# Shaping a minibinder for a Mut7-C RNase domain protein

The target is a Mut7-C RNase domain-containing protein from Thermococci: MRKFIADMMLGRLARWLRLYGYDTLYGVEDDDDILRIARAEQRIILTRDSGLAERASRLGIPVILIRANSLEEQVAQLREEGVEFEELFPAGARCPKCNGPIKPTRKEEVRGKVPPSVYEAYDEFYVCESCGQIYWPGRQWREIVKMDKMLRGG

The starting design is a 67-residue minibinder: QTPEERMLDEIYSIVMAELLRRVEEEGLNKRQYLREFRRLARKLGANDKQTEPLAADAEHFWDMVLG

The site centres on the target helix running from R139 to M147, flanked by the target's Y135, W136, P96, R12 and R15. The binder meets it with helices 1 and 3. All structures and binding effects here come from computation rather than experiment.

Every mutation is in the binder, and target residues are identified as such. Each variant is compared with the baseline, the best design so far, which changes only where stated.

## Helix 3 and the C-terminal end

P53 only grazes target S117. Is the P53F variant a weaker or stronger partner for the target?

Apparently neither, by prediction. The ring lies against target S117, V118, A121 and Y122, but S13 and M16 lose contacts, which may cancel the benefit.

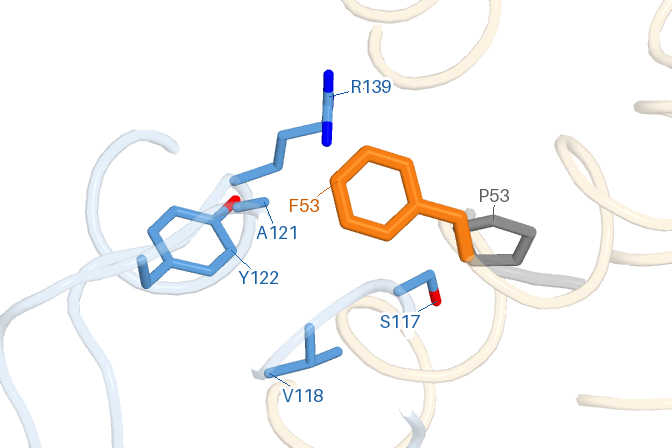
P53F is shown with the old side chain in gray, the new one in orange, and target S117, V118, A121, Y122 and R139 in blue. Throughout, dashed lines are the polar contacts of just the one model drawn; the discussion ignores those that don't recur across predictions.

D57 rests against target R139 and forms a salt bridge with it, while the L66 backbone hydrogen-bonds to target R12. What's the verdict on D57V/L66D?

Unfavourable, with far weaker predicted binding. No reliable bound arrangement emerges. Valine cannot pair with arginine's charge, a plausible cause, though L66D may contribute.

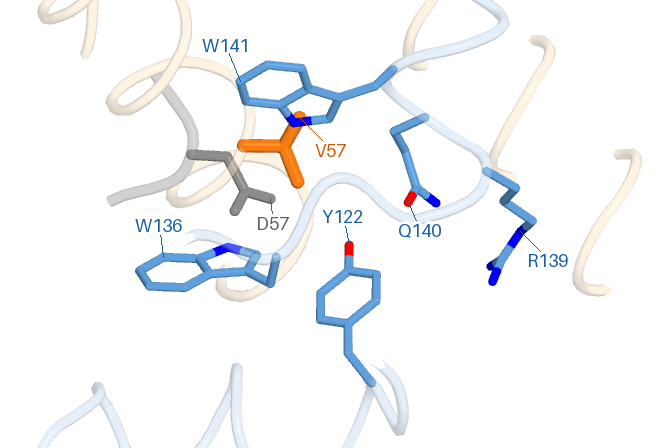
D57V is shown with target Y122, W136, R139, Q140 and W141.

F61 sits against target Q140, E143 and I144, and the terminal G67 brushes target R15. Does F61D/G67W improve affinity?

No, predicted affinity drops sharply, and the binder's placement becomes uncertain. Replacing a ring with an acid beside target E143 may cost packing and add repulsion, but the tryptophan's effect cannot be separated out.

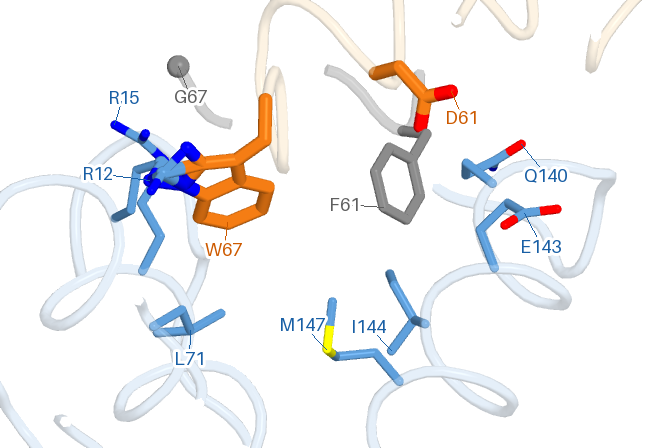
F61D/G67W is shown with target R12, R15, Q140, E143 and I144.

D57E/G67Q alters the acid paired with target R139 and the glycine near target R15. Is binding up, down or flat?

Roughly flat, as modelled. E57 keeps the salt bridge and hydrogen-bonds to target Y122 and the target R139 backbone. Q67 gains a backbone hydrogen bond to target R15 as D63 loses one. Conserving the charge may explain the tolerance.

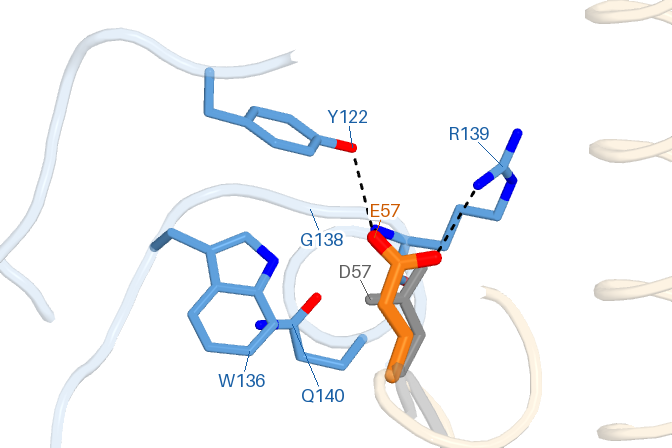
D57E is shown with target Y122, W136, G138, R139 and Q140.

F61Y/W62Q changes the ring on target Q140, E143 and I144, plus a tryptophan that skims target R12. Is this a gain, a loss or neutral for binding?

A predicted loss. Y61 keeps the same partners and Q62 has no lasting contact. V65 leaves target M147, while E24 gains a salt bridge to target R12. The added hydroxyl may fit poorly, or W62 may help support the helix.

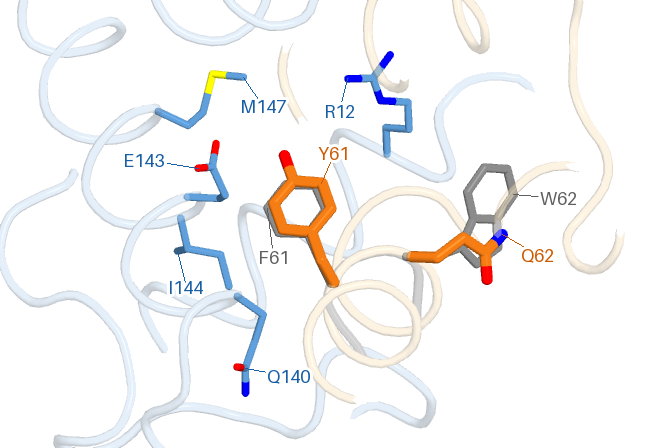
F61Y/W62Q is shown with target R12, Q140, E143, I144 and M147.

## Along the target's central helix

D9, in helix 1, forms salt bridges with target R139 and R142, and G67 lies at the edge of target R15. With D9E/G67Q, would the complex be more or less stable?

Less stable, in the prediction. E9 retains both bridges and Q67 makes little contact, but S13 loses its hydrogen bond to target K146. G67Q was tolerated alongside D57E, so the longer acid at position 9 is the likelier cause.

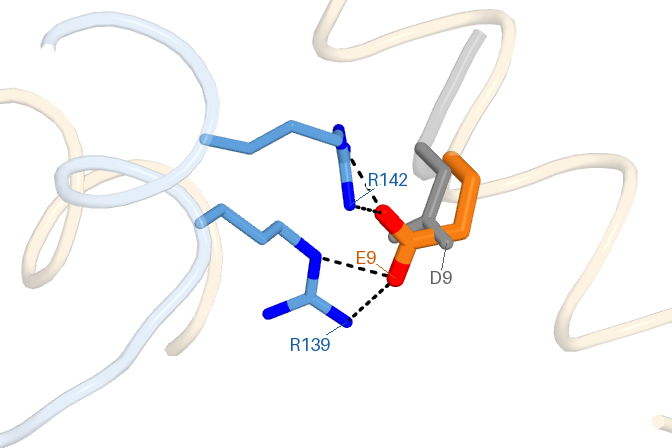
D9E is shown with target R139 and R142.

D57 pairs with target R139, and V65 nestles against target I144 and M147. Is D57E/V65R a weaker or stronger partner?

Much weaker, the prediction suggests, with no dependable placement on the target. Since D57E was tolerated earlier, suspicion falls on V65R, which brings a long, charged side chain to a hydrophobic patch.

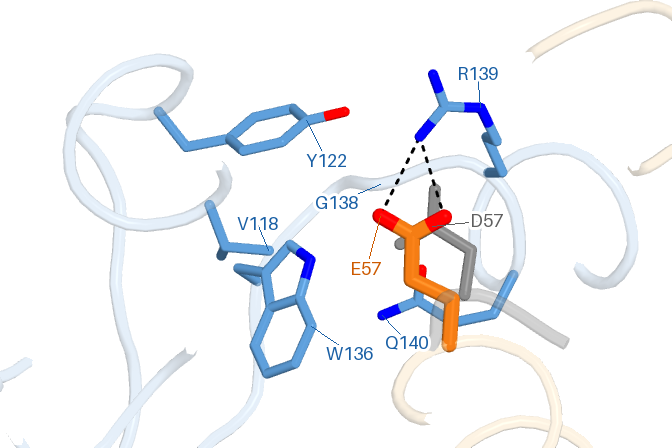
D57E is shown with target V118, Y122, W136, G138, R139 and Q140.

What's the verdict on F61T, which replaces only the ring covering target Q140, E143 and I144?

Unfavourable, with weaker computed binding and an uncertain bound structure. Threonine is probably too small to cover that surface, and its branched side chain is less suited to a helix.

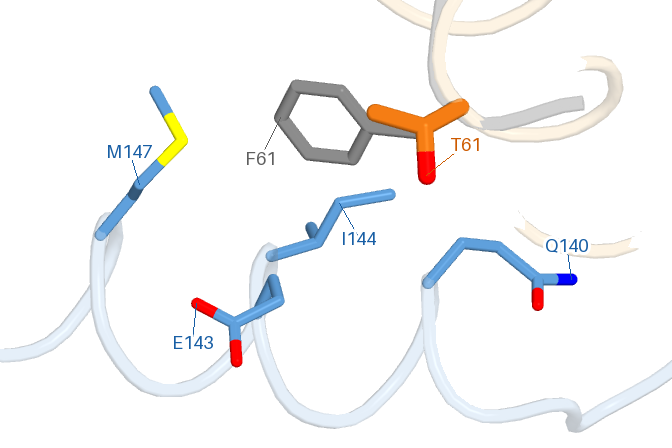
F61T is shown with target Q140, E143, I144 and M147.

Y12, in helix 1, leans on target R139 and E143. Does Y12F improve affinity?

Yes, predicted affinity improves, and this variant becomes the baseline. F12 touches the same residues, and H60 loses a hydrogen bond to the target I134 backbone, so the contacts do not explain the gain. Perhaps the hydroxyl was costly to take out of water.

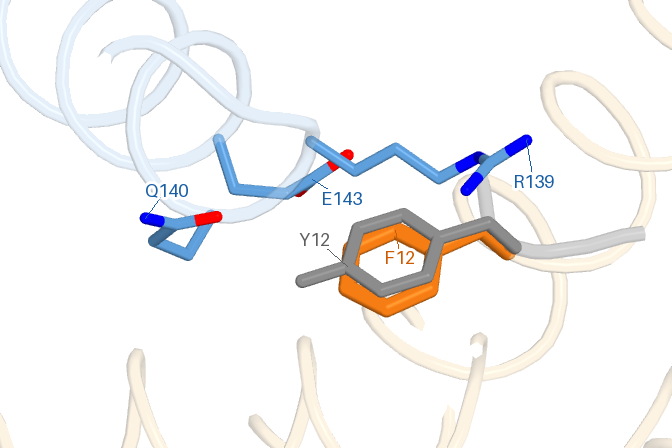
Y12F is shown with target R139, Q140 and E143.

F12 and F61 both contact target E143 and its neighbours. After F12E/F61T, is binding up, down or flat?

Far down, by prediction, and no trustworthy complex emerges. F61T already hurts alone, and F12E probably adds to the damage by trading a second ring for a negative charge near target E143.

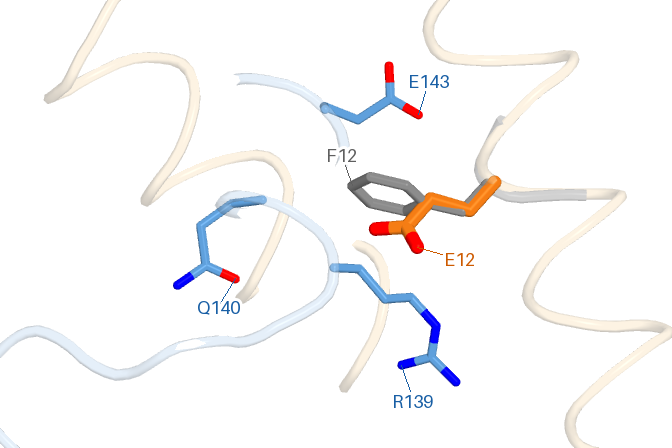
F12E, overlaid on the baseline's pose, is shown with target R139, Q140 and E143.

In the baseline carrying F12, P53 has no persistent contact with the target. Is P53F here a gain, a loss or neutral?

Neutral for predicted binding. F53 reaches target S117 and A121, D57 meets target Q140, and M64 meets target W141. More contacts evidently need not make a better design.

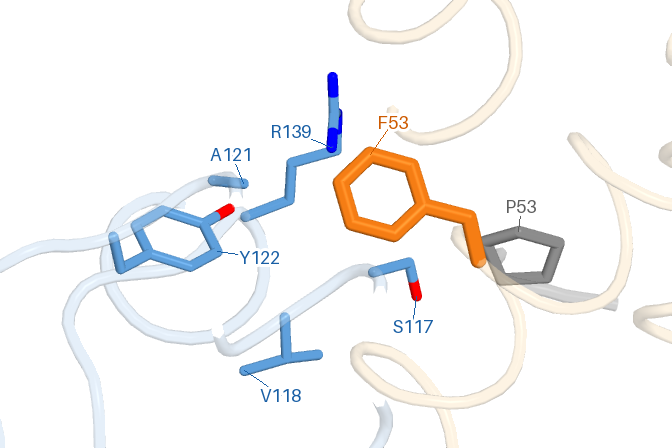
P53F is shown with target S117, V118, A121, Y122 and R139.

F12 lies on target R139 and E143, and E24, further along helix 1, touches target S70. Would F12Y/E24W make the complex more or less stable?

Much less stable, as computed. Y12 keeps the ring's partners, W24 only brushes target R12 and M147, and L66 stops packing against target R12. Restoring the hydroxyl presumably undoes the earlier gain, and the bulky tryptophan may cost more.

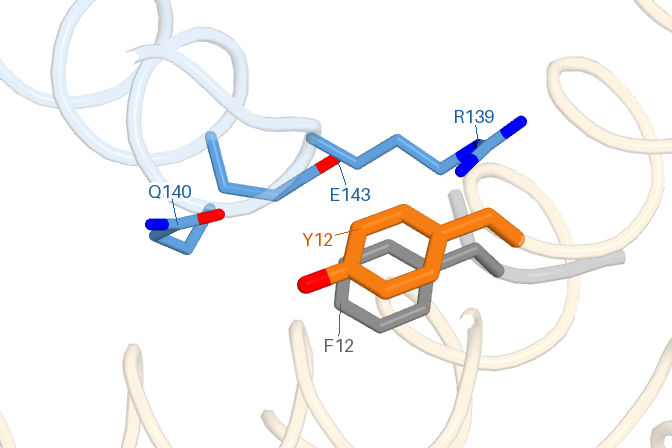
F12Y is shown with target R139, Q140 and E143.

## The target's strand and neighbouring loops

Q1 makes no regular target contact. H60 lies against target Y135, W136 and Q140, hydrogen-bonding to the last. Is Q1P/H60R a weaker or stronger partner?

Stronger, it appears from the prediction, and both mutations join the baseline. P1 stays off the interface, while R60 keeps only the packing with target W136 and Q140. These contacts do not account for the improvement, and neither mutation can be credited alone.

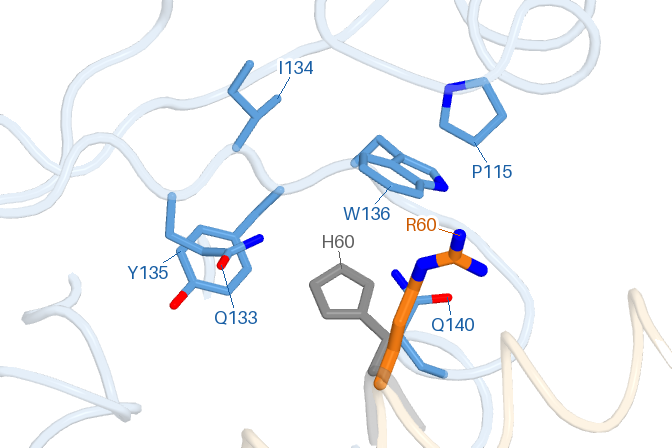
H60R is shown with target P115, Q133, I134, Y135, W136 and Q140.

M64 fits among target F89, P96, Y135 and I144. L66 rests on target R12 and hydrogen-bonds to it through its backbone. What's the verdict on M64F/L66Q?

Strongly unfavourable for predicted binding. F64 exchanges target F89 for target L19 and W141. The backbone bond from position 66 moves to target R15, and D63 loses its own bond there. A rigid ring may suit this pocket less than flexible methionine, although L66Q could also be responsible.

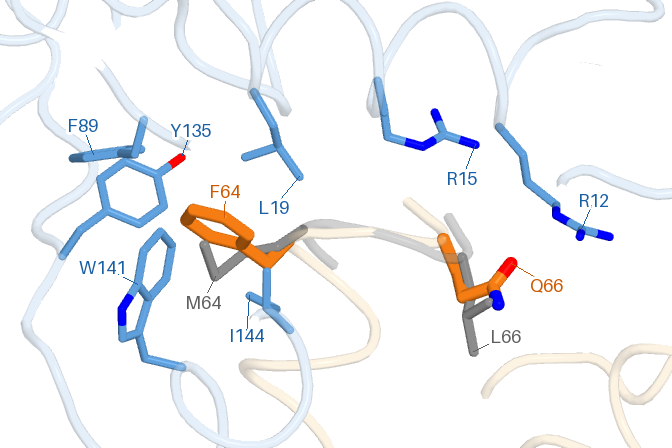
M64F/L66Q is shown with target R12, R15, L19, F89, Y135, W141 and I144.

D57Q/M64D changes the acid paired with target R139 and the methionine in that same pocket. Does affinity improve?

No, expected affinity falls steeply. Q57 scarcely reaches target R139, and D64 retains only target P96. New polar contacts from E24, R60 and G67 apparently cannot offset a lost salt bridge and a charge in hydrophobic surroundings.

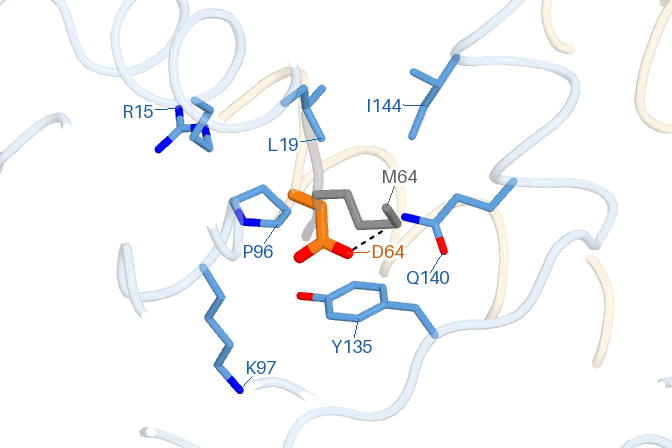
M64D is shown with target R15, L19, P96, K97, Y135, Q140 and I144.

P53 has no consistent target partner, and R60 lies along target W136 and Q140. After P53F/R60N, is binding up, down or flat?

Up, as modelled, and both mutations enter the baseline. F53 covers target S117, V118, A121 and Y122. N60 keeps the packing and hydrogen-bonds to target Q140 and the target I134 backbone, while D57 gains hydrogen bonds to target W136 and the target R139 backbone. Since P53F alone was neutral, the compact amide may be what helps, or the pair may work together.

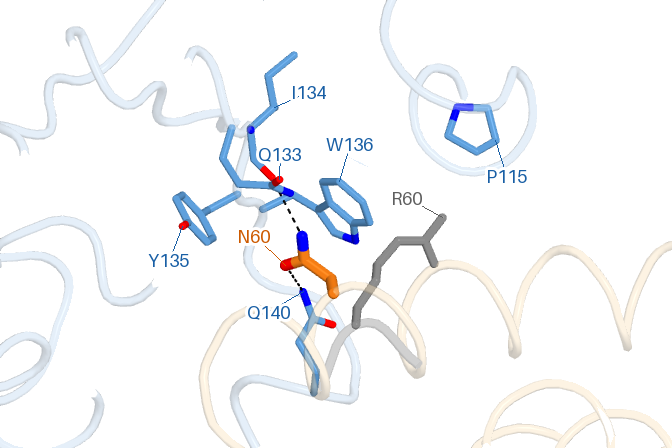
R60N is shown with target P115, Q133, I134, Y135, W136 and Q140.

The backbone of D63, late in helix 3, hydrogen-bonds to target R15. Is D63P a gain, a loss or neutral?

Neutral by prediction, so D63 stays. Proline preserves that bond and touches target K97, while L66 loses its bond to target R12. Proline often disrupts helices, but may be tolerated this near the end.

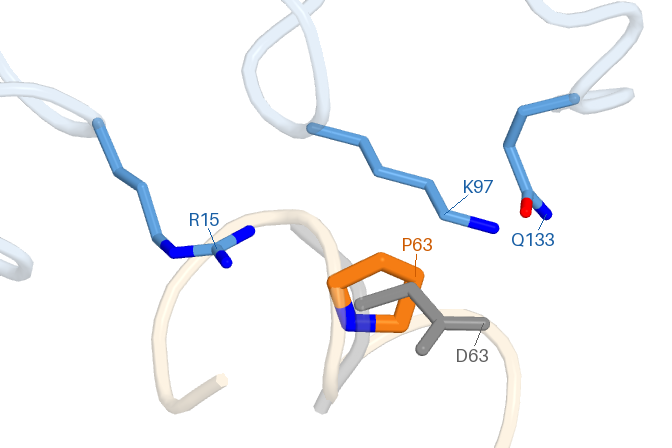
D63P is shown with target R15, K97 and Q133.

## The whole interface

The best design carries Q1P/Y12F/P53F/H60N and is predicted to bind far better than the start, with a confidently modelled interface: PTPEERMLDEIFSIVMAELLRRVEEEGLNKRQYLREFRRLARKLGANDKQTEFLAADAENFWDMVLG

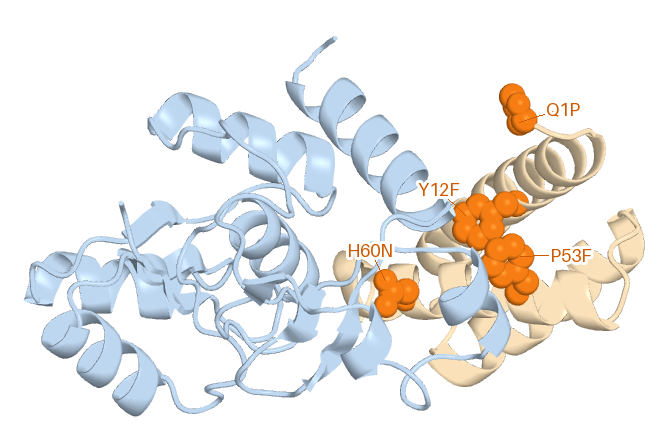
The final complex is shown with the target in pale blue, the binder in pale orange, and side chains that differ from the start as orange spheres.

The predictions favour a binder that lays nonpolar side chains along the target's central helix: phenylalanines at 12 and 61, methionine at 64 in the pocket by target Y135 and I144, and valine at 65 against target I144 and M147. They also favour acids facing target R139 and R142, with aspartate at 9 and either aspartate or glutamate at 57. Asparagine at 60, bonded to the target strand, does well in combination with phenylalanine at 53.

They disfavour tyrosine at 12 and threonine at 61. Variants that put a charge at 12, 61, 64 or 65, remove the acid at 57, or place a ring at 64 also fare badly, although that evidence comes from paired mutations.